A tryptophan is the most distinctive residue of this site: it sits on a target helix that also carries methionines and lysines, so a binder meets both greasy surface and positive charge there. The target is a DUF4412 domain-containing protein from Gammaproteobacteria, and the binder is a 72-residue minibinder. Structures and outcomes alike come from computation, not measurement, and may not reflect real binding.

Target sequence: MNNVHRWITISLASVSLCGASWAATVVKRDIQGKTQDIVMEGQQIRIQTQAPNYYTLMALDKGKVYMVDNKKKRIVEMDIVGKPPEPPRGMPQHKPKPPWGDSVKAKLVKRGNGPKIAGYSTKHYQLKALDKACSDYYFSKTAAKVDYIEAFIDASNKMVNSRKVKGMPVHPCQQAQDELEADMKKHGVTLKLVFKGGKDHVMYEITSIQTGVKVPADVFALPTSGYKMMSEQDMIEEKQAKMREWMEKRRQSGPGSYMPDDRDGRQGGGPYHLPPR
Starting binder sequence: MFSFSSLIPFLPWFSPEEILKLIKILEKKGDKSSEARFLLDYLKKYLKDVEVEGEVEEEGFVLTAFIDIISF

Predicted structure:
Amino acid sequence: MNNVHRWITISLASVSLCGASWAATVVKRDIQGKTQDIVMEGQQIRIQTQAPNYYTLMALDKGKVYMVDNKKKRIVEMDIVGKPPEPPRGMPQHKPKPPWGDSVKAKLVKRGNGPKIAGYSTKHYQLKALDKACSDYYFSKTAAKVDYIEAFIDASNKMVNSRKVKGMPVHPCQQAQDELEADMKKHGVTLKLVFKGGKDHVMYEITSIQTGVKVPADVFALPTSGYKMMSEQDMIEEKQAKMREWMEKRRQSGPGSYMPDDRDGRQGGGPYHLPPR
Amino acid sequence: MFSFSSLIPFLPWFSPEEILKLIKILEKKGDKSSEARFLLDYLKKYLKDVEVEGEVEEEGFVLTAFIDIISF
């Protein structure tokens, strides 16, 4: 039973004067030691991690995501389906071959029943690449059927996948994940993710899923005045300007920094080349 | 689905200060998975021989937004 009950429903239910909706899904997730609230209703999703000056709004019907910065009074508008970023200047045009050849021998290994998480039974699977454990997944098909959850997952995947650069070097575990994405989707939603390969590290865990929640009418509203709207490209240009300024300060302040000796085709004193092969 | 390598296409969203913060987070976690070490090595080369300058910190806006969009 959630903390919000339908105690306002009585005699007024016959009058269409109420504006309230009791259809929202609220998910709480612990991620990297922070609590994240995900509020979903219809085509709108609000995501807030414990940074009270920031929140993210997904407008699925518009295909947009808004990153709201209340401190600087700025909103960055992005398309859910984006484009890969331009390669940094001077990056070799040849795509490196992975050292593991054509296959990471990706496997999703069934480990049996997992614990109940957020009130849902789970199935435990382990992702392997090159015969080494990558991560443990605790999936729930039942939780995946909760209103709006599948739409949120699909939008998030589109944001990430549409921006991936083909041929960019990736870790074997990432390649295994990409190869088995469809298989993983068949198992529902991930309620807990544990990274393997060293000391086990819980990346995130869903702590609660509440349905039929009444939320304030304005929970999905953007701020209406005093905010600067920025595009994704505007944000990138601002960050690149900061990078150029940061590199210029290093050039002015230090002997012994050999920035022009970047032989991978970089010109104009670029800061560095991308990771070695 | 979450992967440390999924961050790489989004690096143009990050200021040098935000990337430095991420490097410090990854180093503080110690010897983790080989994927976390891969990202750490990538970020260090992306910034090349970084010394922290200035007192102006990014508020972590972009890193927070990236975490918000990571799917399950």
């Amino acid at each position: 039973m959630n903390n919000v009950h339908r105690w306002i429903t009585i005699s007024l239910a016959s009058v269409s004067l109420c504006g309230a909706s009791w259809a929202a899904t609220v998910v709480k997730r612990d991620i990297q030691g922070k609590t994240q609230d995900i509020v979903m209703e219809g085509q709108q999703i609000r995501i807030q991690t414990q940074a009270p000056n920031y929140y993210t709004l997904m407008a699925l019907d518009k295909g947009k995501v808004y990153m709201v910065d209340n401190k600087k009074k700025r909103i960055v508008e992005m398309d859910i389906v984006g484009k890969p970023p331009e390669p940094p200047r001077g990056m070799p045009q040849h795509k490196p071959k992975p050292p593991w050849g054509d296959s990471v021998k990706a496997k999703l290994v069934k480990r049996g029943n997992g614990p109940k998480i957020a009130g849902y039974s789970t199935k435990h699977y382990q992702l392997k690449a090159l015969d080494k454990a990558c991560s443990d997944y605790y999936f729930s098909k039942t939780a995946a059927k909760v209103d709006y959850i599948e739409a949120f997952i699909d939008a998030s995947n589109k944001m990430v996948n549409s921006r991936k650069v083909k041929g960019m070097p990736v870790h074997p575990c990432q390649q295994a994940q990409d190869e088995l994405e469809a298989d993983m989707k068949k198992h529902g939603v991930t309620l807990k993710l544990v990274f393997k390969g060293g000391k086990d590290h819980v990346m995130y865990e869903i702590t609660s899923i509440q349905t039929g929640v009444k939320v304030p009418a304005d929970v999905f509203a953007l701020p209406t005045s005093g905010y600067k709207m920025m595009s994704e490209q505007d944000m990138i240009e601002e960050k690149q300007a900061k990078m150029r300024e940061w590199m210029e300060k290093r050039r002015q302040s230090g002997p012994g920094s050999y920035m022009p000796d970047d032989r991978d085709g970089r010109q104009g004193g670029g800061p560095y080349h991308l990771p070695p092969r | 689905m979450f992967s440390f390598s999924s961050l790489i296409p989004f690096l143009p969203w990050f200021s040098p200060e935000e990337i430095l913060k991420l490097i410090k987070i990854l180093e503080k976690k110690g010897d983790k998975s080989s994927e976390a070490r891969f990202l750490l090595d990538y970020l260090k080369k992306y910034l090349k021989d970084v010394e922290v300058e200035g007192e102006v910190e990014e508020e972590g806006f972009v890193l927070t937004a990236f975490i918000d969009i990571i799917s399950f």

The tryptophan is Trp246 of the target. In the starting model, binder residues Pro16 and Val50 pack against it, while binder Glu18 forms a salt bridge with target Lys239 on the same helix. The binder's first residues lie near target Asn157 and Gln177, and its last helix and tail run along target strands. Each mutant below is compared with the parent, meaning the best design so far.

The first mutant carries glutamate in place of Pro16, leucine in place of Tyr46 and phenylalanine in place of Lys48. The outcome of these mutations for engagement of the target is predicted to be a large loss, and the parent stays. In the parent, Pro16 on helix 2 packs on target Lys242, Met243 and Trp246, Tyr46 on helix 3 packs on Met243, and Lys48 in the following loop rests on Tyr272. The mutant yields no reliable pose, so its contacts cannot be read. Giving up nonpolar surface beside Met243 may contribute, but the three mutations are not separated.

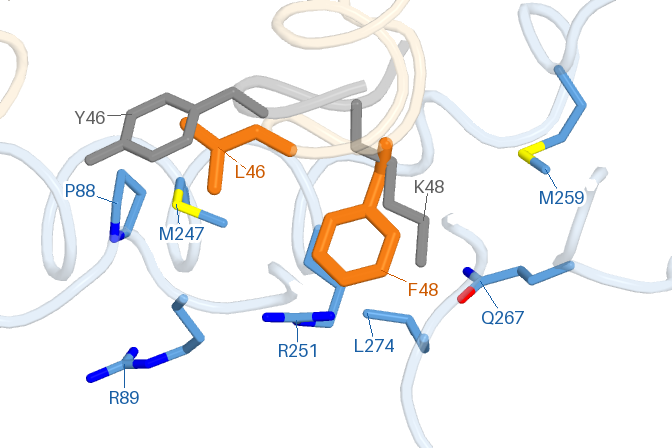
Close-up of phenylalanine in place of Lys48 and leucine in place of Tyr46, with the old side chains gray, the new ones orange and target residues, including Pro88, Arg89 and Met247, blue. Throughout, dashed lines are the polar contacts of just the one model drawn; the text counts only contacts that most of the models share.

The next mutant has leucine in place of Phe4, asparagine in place of Ile8, arginine in place of Lys48 and phenylalanine in place of Glu53. In our computational screen, this combination is predicted to weaken binding severely, and the parent is kept. Phe4 and Ile8, both on helix 1, pack on target Phe195 and Met168; Lys48 touches Tyr272, and Glu53 has no steady partner. No trustworthy pose emerges. Asparagine is a polar substitute for a residue that faces a methionine, a plausible part of the problem.

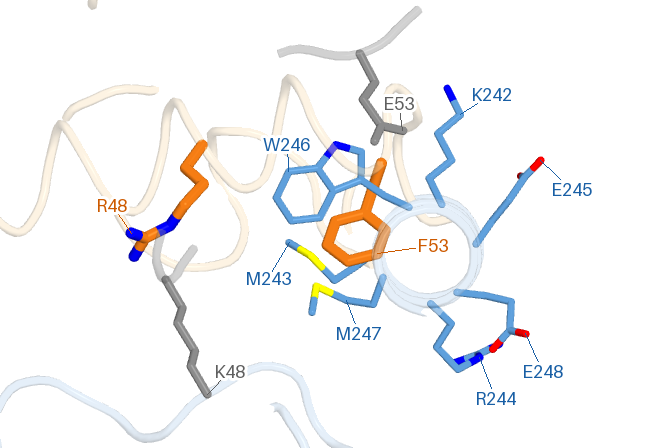
Close-up of arginine in place of Lys48 and phenylalanine in place of Glu53, with the mutant laid onto the earlier design's pose near target Lys242, Trp246 and Met247.

Another mutant combines glutamine in place of Glu18, threonine in place of Ser34 and tyrosine in place of Phe72. The thing to know about this set is that it is predicted to weaken the interaction with the target by a wide margin; the parent remains. Glu18 on helix 2 has its salt bridge with Lys239, Ser34 on helix 3 hydrogen-bonds His171, and Phe72 in the C-terminal tail packs among Arg29, Ile38, Phe152, Val189, Tyr204 and Ile206. The mutant's placement is too uncertain to compare. Glutamine has no charge to offer Lys239, which may be one cause among several.

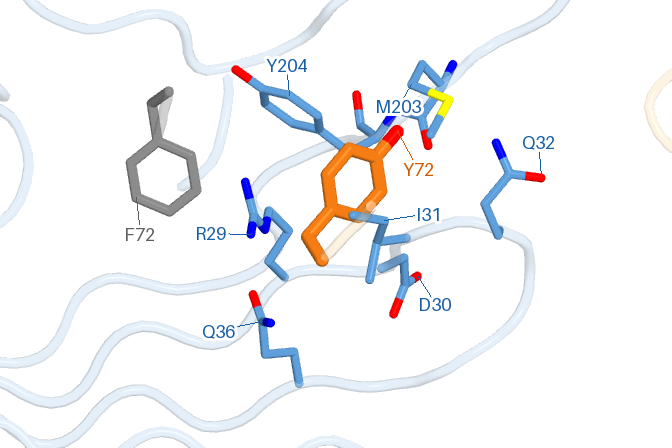
Close-up of tyrosine in place of Phe72, with the mutant laid onto the earlier design's pose near target Arg29, Ile31, Met203 and Tyr204.

Four mutations come together next: leucine in place of Met1, lysine in place of Phe14, arginine in place of Lys29 and leucine in place of Tyr42. Their outcome for engagement of the target is expected to be a large loss, and the parent is unchanged. Met1 packs on target Gln177 and Met184 while its backbone hydrogen-bonds Asn157. Lys29 on helix 2 bonds to Gln32 and packs on His201; Phe14 and Tyr42 make only slight contact, with Lys239 and Met168. The model gives no dependable pose. A lysine near Lys239 sets like charges close together, which may hurt.

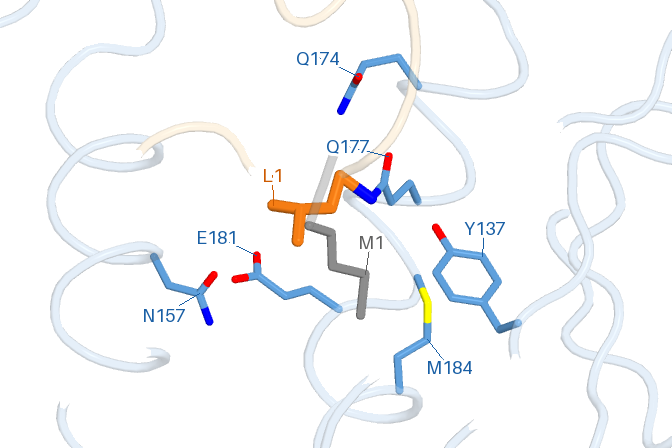
Close-up of leucine in place of Met1, with target residues including Tyr137, Asn157, Gln177 and Met184.

A single mutation follows, asparagine in place of Pro9 on helix 1. In our computational screen, it is predicted to strengthen binding greatly, and the mutant becomes the new parent. Pro9 packs on target Arg163 and Lys164. Asn9 keeps the Lys164 contact, and its side chain hydrogen-bonds the backbone of Val165, with a further backbone-to-backbone bond to the same residue. Nearby, Leu11 gains contact with Met91 and Pro12 with Pro88, although Trp13 gives up Met78 and Glu232. The likely advantage is a polar side chain able to hydrogen-bond where proline's cannot.

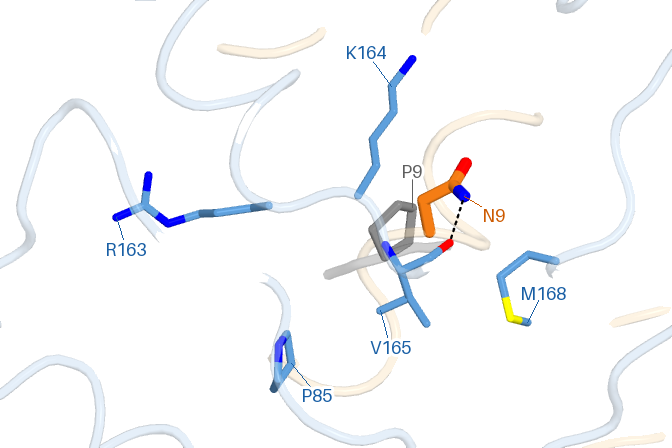
Close-up of asparagine in place of Pro9, with target residues Pro85, Arg163, Lys164, Val165 and Met168.

The next mutant has methionine in place of Glu51, tryptophan in place of Glu59, asparagine in place of Ile69 and glycine in place of Phe72. The thing to know about this combination is that it is predicted to weaken the interaction with the target severely, so the parent stands. Glu51 has no steady contact and Glu59 packs on Tyr54. Ile69, late in helix 4, packs on Met159, and Phe72 packs on Arg29, Ile38 and Phe152. The mutant has no pose worth reading. Losing nonpolar bulk at 69 and 72 together is a reasonable suspect.

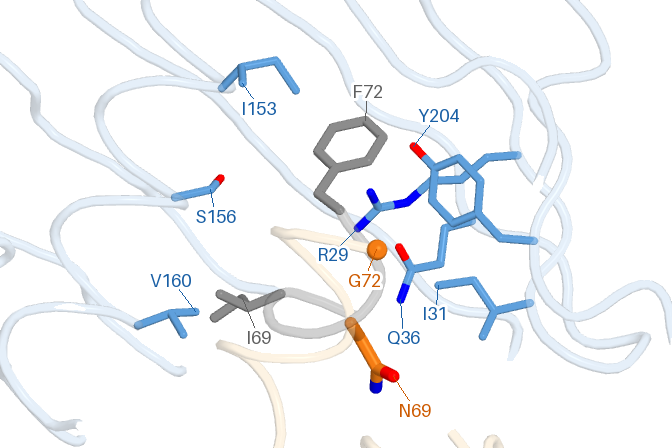
Close-up of glycine in place of Phe72 and asparagine in place of Ile69, with target residues including Arg29, Ser156, Val160 and Tyr204.

Asparagine in place of Phe2, glycine in place of Ser3, tyrosine in place of Trp13 and methionine in place of Leu47 are then tried together. The outcome for engagement of the target is predicted to be a plain improvement, and all four carry forward. Phe2 offers Gln177 only a backbone hydrogen bond; Asn2 packs on Val160 and bonds to Lys164 and Gln174. Gly3 gains a backbone bond to Gln174. Tyr13 keeps Pro85, Met235, Ile236 and the bond to Glu232, and adds one to Arg163. Met47 still packs on Met243 and Trp246. Asparagine's polarity suits its new partners, though the gain cannot be assigned to one mutation.

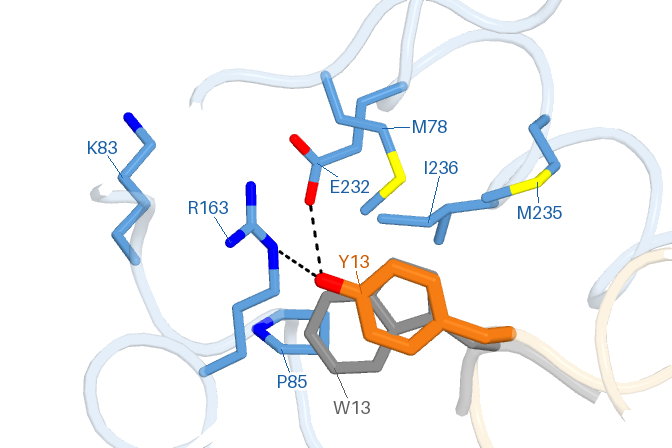
Close-up of tyrosine in place of Trp13, with target residues including Pro85, Arg163, Glu232 and Ile236.

The following mutant carries serine in place of Asn9, lysine in place of Glu18, arginine in place of Lys32 and methionine in place of Phe61. In our computational screen, it is predicted to weaken binding by a large margin, and the parent is retained. Ser9 keeps the side-chain bond to Val165's backbone but loses Lys164. Lys18 loses Lys239, Arg32 only brushes Gly197, and Met61 loses Tyr54, Met67, Val68, Asp69 and Val76. The whole pose shifts. Reversing the charge opposite Lys239 probably contributes, but the set does not isolate it.

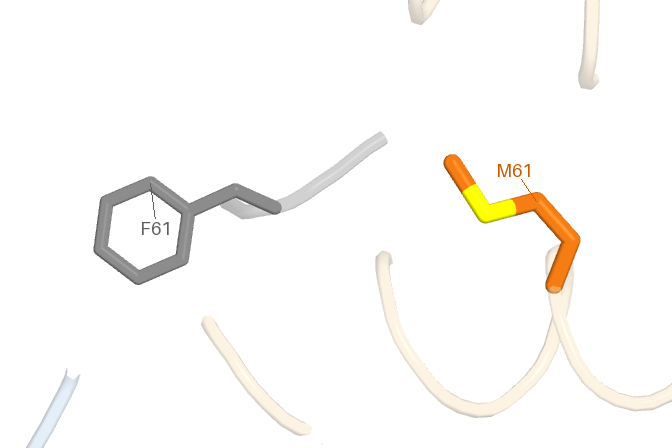
Close-up of methionine in place of Phe61, with the old binder laid onto the new pose and no target residue near enough to be drawn.

Threonine in place of Ser34, aspartate in place of Glu35 and methionine in place of Ile70 make up the next mutant. The thing to know about this trio is that it is predicted to leave the interaction with the target about the same; the parent stays. Thr34 keeps the hydrogen bond to His171 and adds packing on Gly197. Asp35 exchanges His171 and Cys173 for Phe195, and Met70 still packs on Val160. These conservative changes preserve much of the local contact, which fits the result.

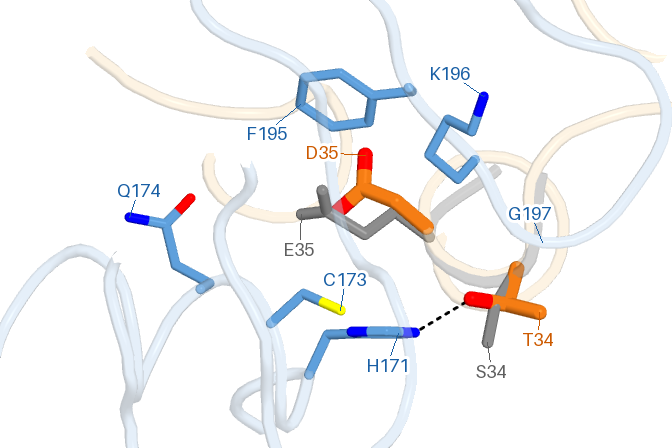
Close-up of threonine in place of Ser34 and aspartate in place of Glu35, with target residues including His171, Cys173, Phe195 and Gly197.

Serine in place of Asp68, on helix 4, is tested alone. Its outcome for engagement of the target is predicted to be essentially no change, and the parent is kept. Asp68 hydrogen-bonds Gln36, packs on Gln36 and Ile47, and bonds to Arg29 through its backbone. Ser68 keeps both hydrogen bonds but not the packing. A small polar side chain seems sufficient here.

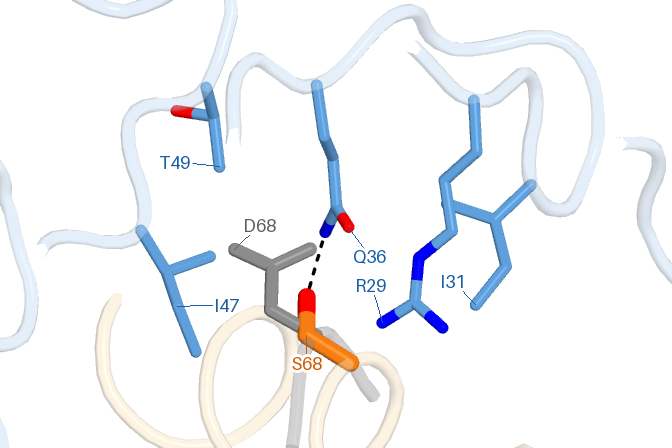
Close-up of serine in place of Asp68 as a single mutation, with target residues Arg29, Ile31, Gln36, Ile47 and Thr49.

The same serine in place of Asp68 returns with leucine in place of Lys29 and glycine in place of Asp49. In our computational screen, the trio is predicted to strengthen binding plainly, and it becomes the new parent. Lys29 bonds to Gln32 and packs on His201; Leu29 gives up that bond but packs on Gln32, Phe195 and His201. Gly49 grazes Arg250, where Asp49 has no steady contact. Because Ser68 alone changes little, the gain more likely involves Leu29, Gly49 or the combination; leucine's nonpolar match to Phe195 is one possible reason.

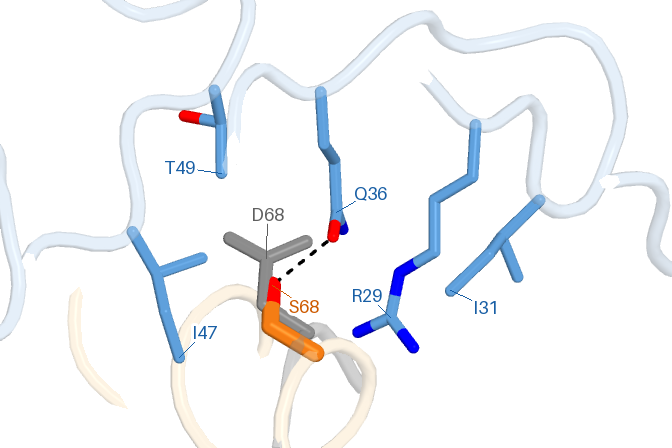
Close-up of serine in place of Asp68 within the triple mutant, with target residues Arg29, Ile31, Gln36, Ile47 and Thr49.

Glutamine in place of Arg37, on helix 3, is another single mutation. The thing to know about it is that it is predicted to weaken the interaction with the target, and the parent stays. Neither side chain has a steady target contact. Elsewhere, Asp31 gains bonds to Lys199, while Asn2 loses Asn161, Ile8 loses Pro169 and Ile25 loses Gln32. These mixed changes do not clearly explain the loss.

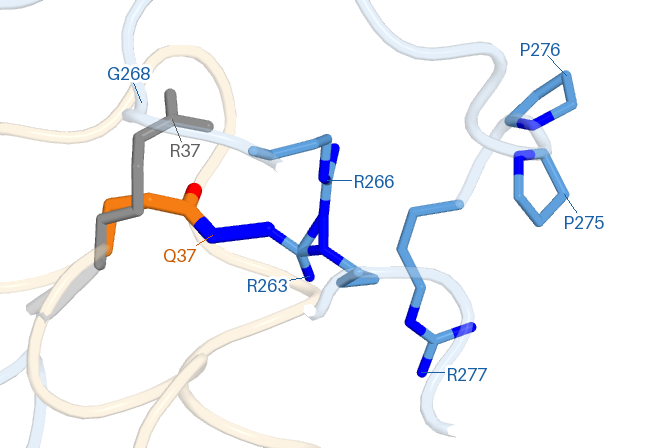
Close-up of glutamine in place of Arg37, with target residues including Arg263, Arg266, Pro275 and Arg277.

The next mutant has serine in place of Gly3, leucine in place of Ile8, aspartate in place of Ser15 and isoleucine in place of Leu29. The outcome for engagement of the target is predicted to be a plain loss, leaving the parent in place. Asp15 gains a salt bridge with Lys239, yet Ile29 keeps only His201, Leu8 loses Pro169, and Ser3 loses Gln177. Asn2 also drops its bonds to Asn161, Lys164 and Gln174. The added charge pair apparently does not make up for these losses, whose separate weights are unknown.

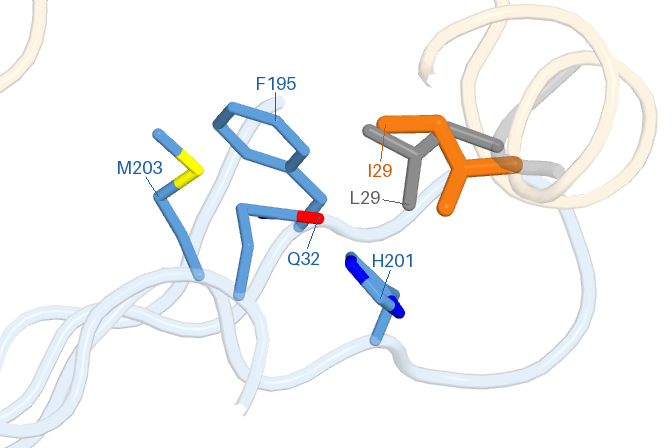
Close-up of isoleucine in place of Leu29, with target residues Gln32, Phe195, His201 and Met203.

Leucine in place of Ile19, alanine in place of Arg37, arginine in place of Tyr46 and lysine in place of Ser68 are combined next. In our computational screen, this mutant is predicted to weaken binding severely, and the parent is kept. Tyr46 packs on Pro88, Met91, Met243 and Met247; Arg46 keeps only Met91. Leu19 barely reaches Met243, Ala37 has no steady contact, and Lys68 loses the bond to Gln36 while packing on Gln36, Ile47 and Thr49. The pose moves as well. Replacing an aromatic ring with a charged chain in this methionine-rich patch may be part of the cause.

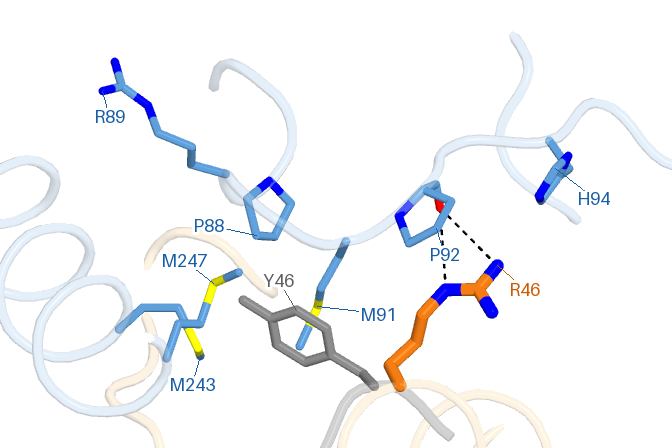
Close-up of arginine in place of Tyr46, with target residues including Pro88, Met91, Met243 and Met247.

The best design overall is therefore the triple mutant with Leu29, Gly49 and Ser68, which also carries Asn2, Gly3, Asn9, Tyr13 and Met47 from earlier rounds. It is predicted to be far better than the starting design, with a confident modelled interface.

Final binder sequence: MNGFSSLINFLPYFSPEEILKLIKILEKLGDKSSEARFLLDYLKKYMKGVEVEGEVEEEGFVLTAFISIISF

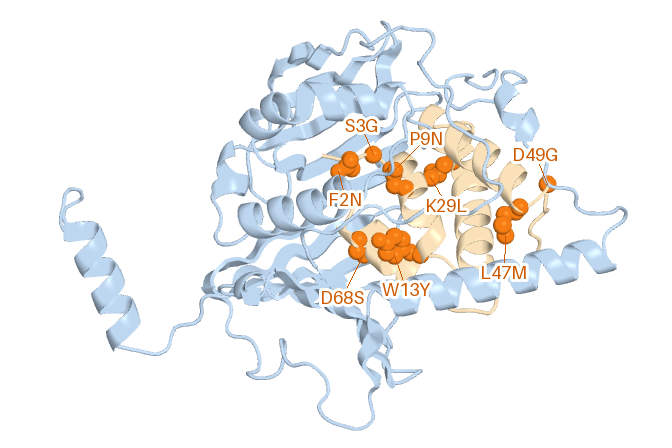
The whole final complex, with the target pale blue, the binder pale orange and the side chains that differ from the start shown as orange spheres.

For this target, the predictions favor a binder that pairs polar groups at one edge with nonpolar packing across the helix. Position 9 has the clearest support: asparagine, tested alone, bonds to Val165's backbone. Asparagine at 2 suits Lys164 and Gln174, and an aromatic residue with a polar group at 13 suits Glu232 and its nonpolar neighbors, though these arrived together. Glutamate at 18 matches Lys239; both replacements tried there, neutral and positive, fall in losing sets. Around Met243 and Trp246, Pro16, Tyr46 and Met47 supply nonpolar surface, and leucine at 29 does so beside Phe195. Phe61 and Phe72 provide aromatic bulk along the strands. Position 68 accepts either aspartate or serine, whereas Arg37 is best kept, for reasons the contacts do not show. The changes to avoid are lost charge or added positive charge facing Lys239, polar or shrunken side chains in the nonpolar patches, and the assumption that one more salt bridge will offset lost contacts. Except at 9, 37 and 68, these lessons rest on grouped mutations and remain tentative.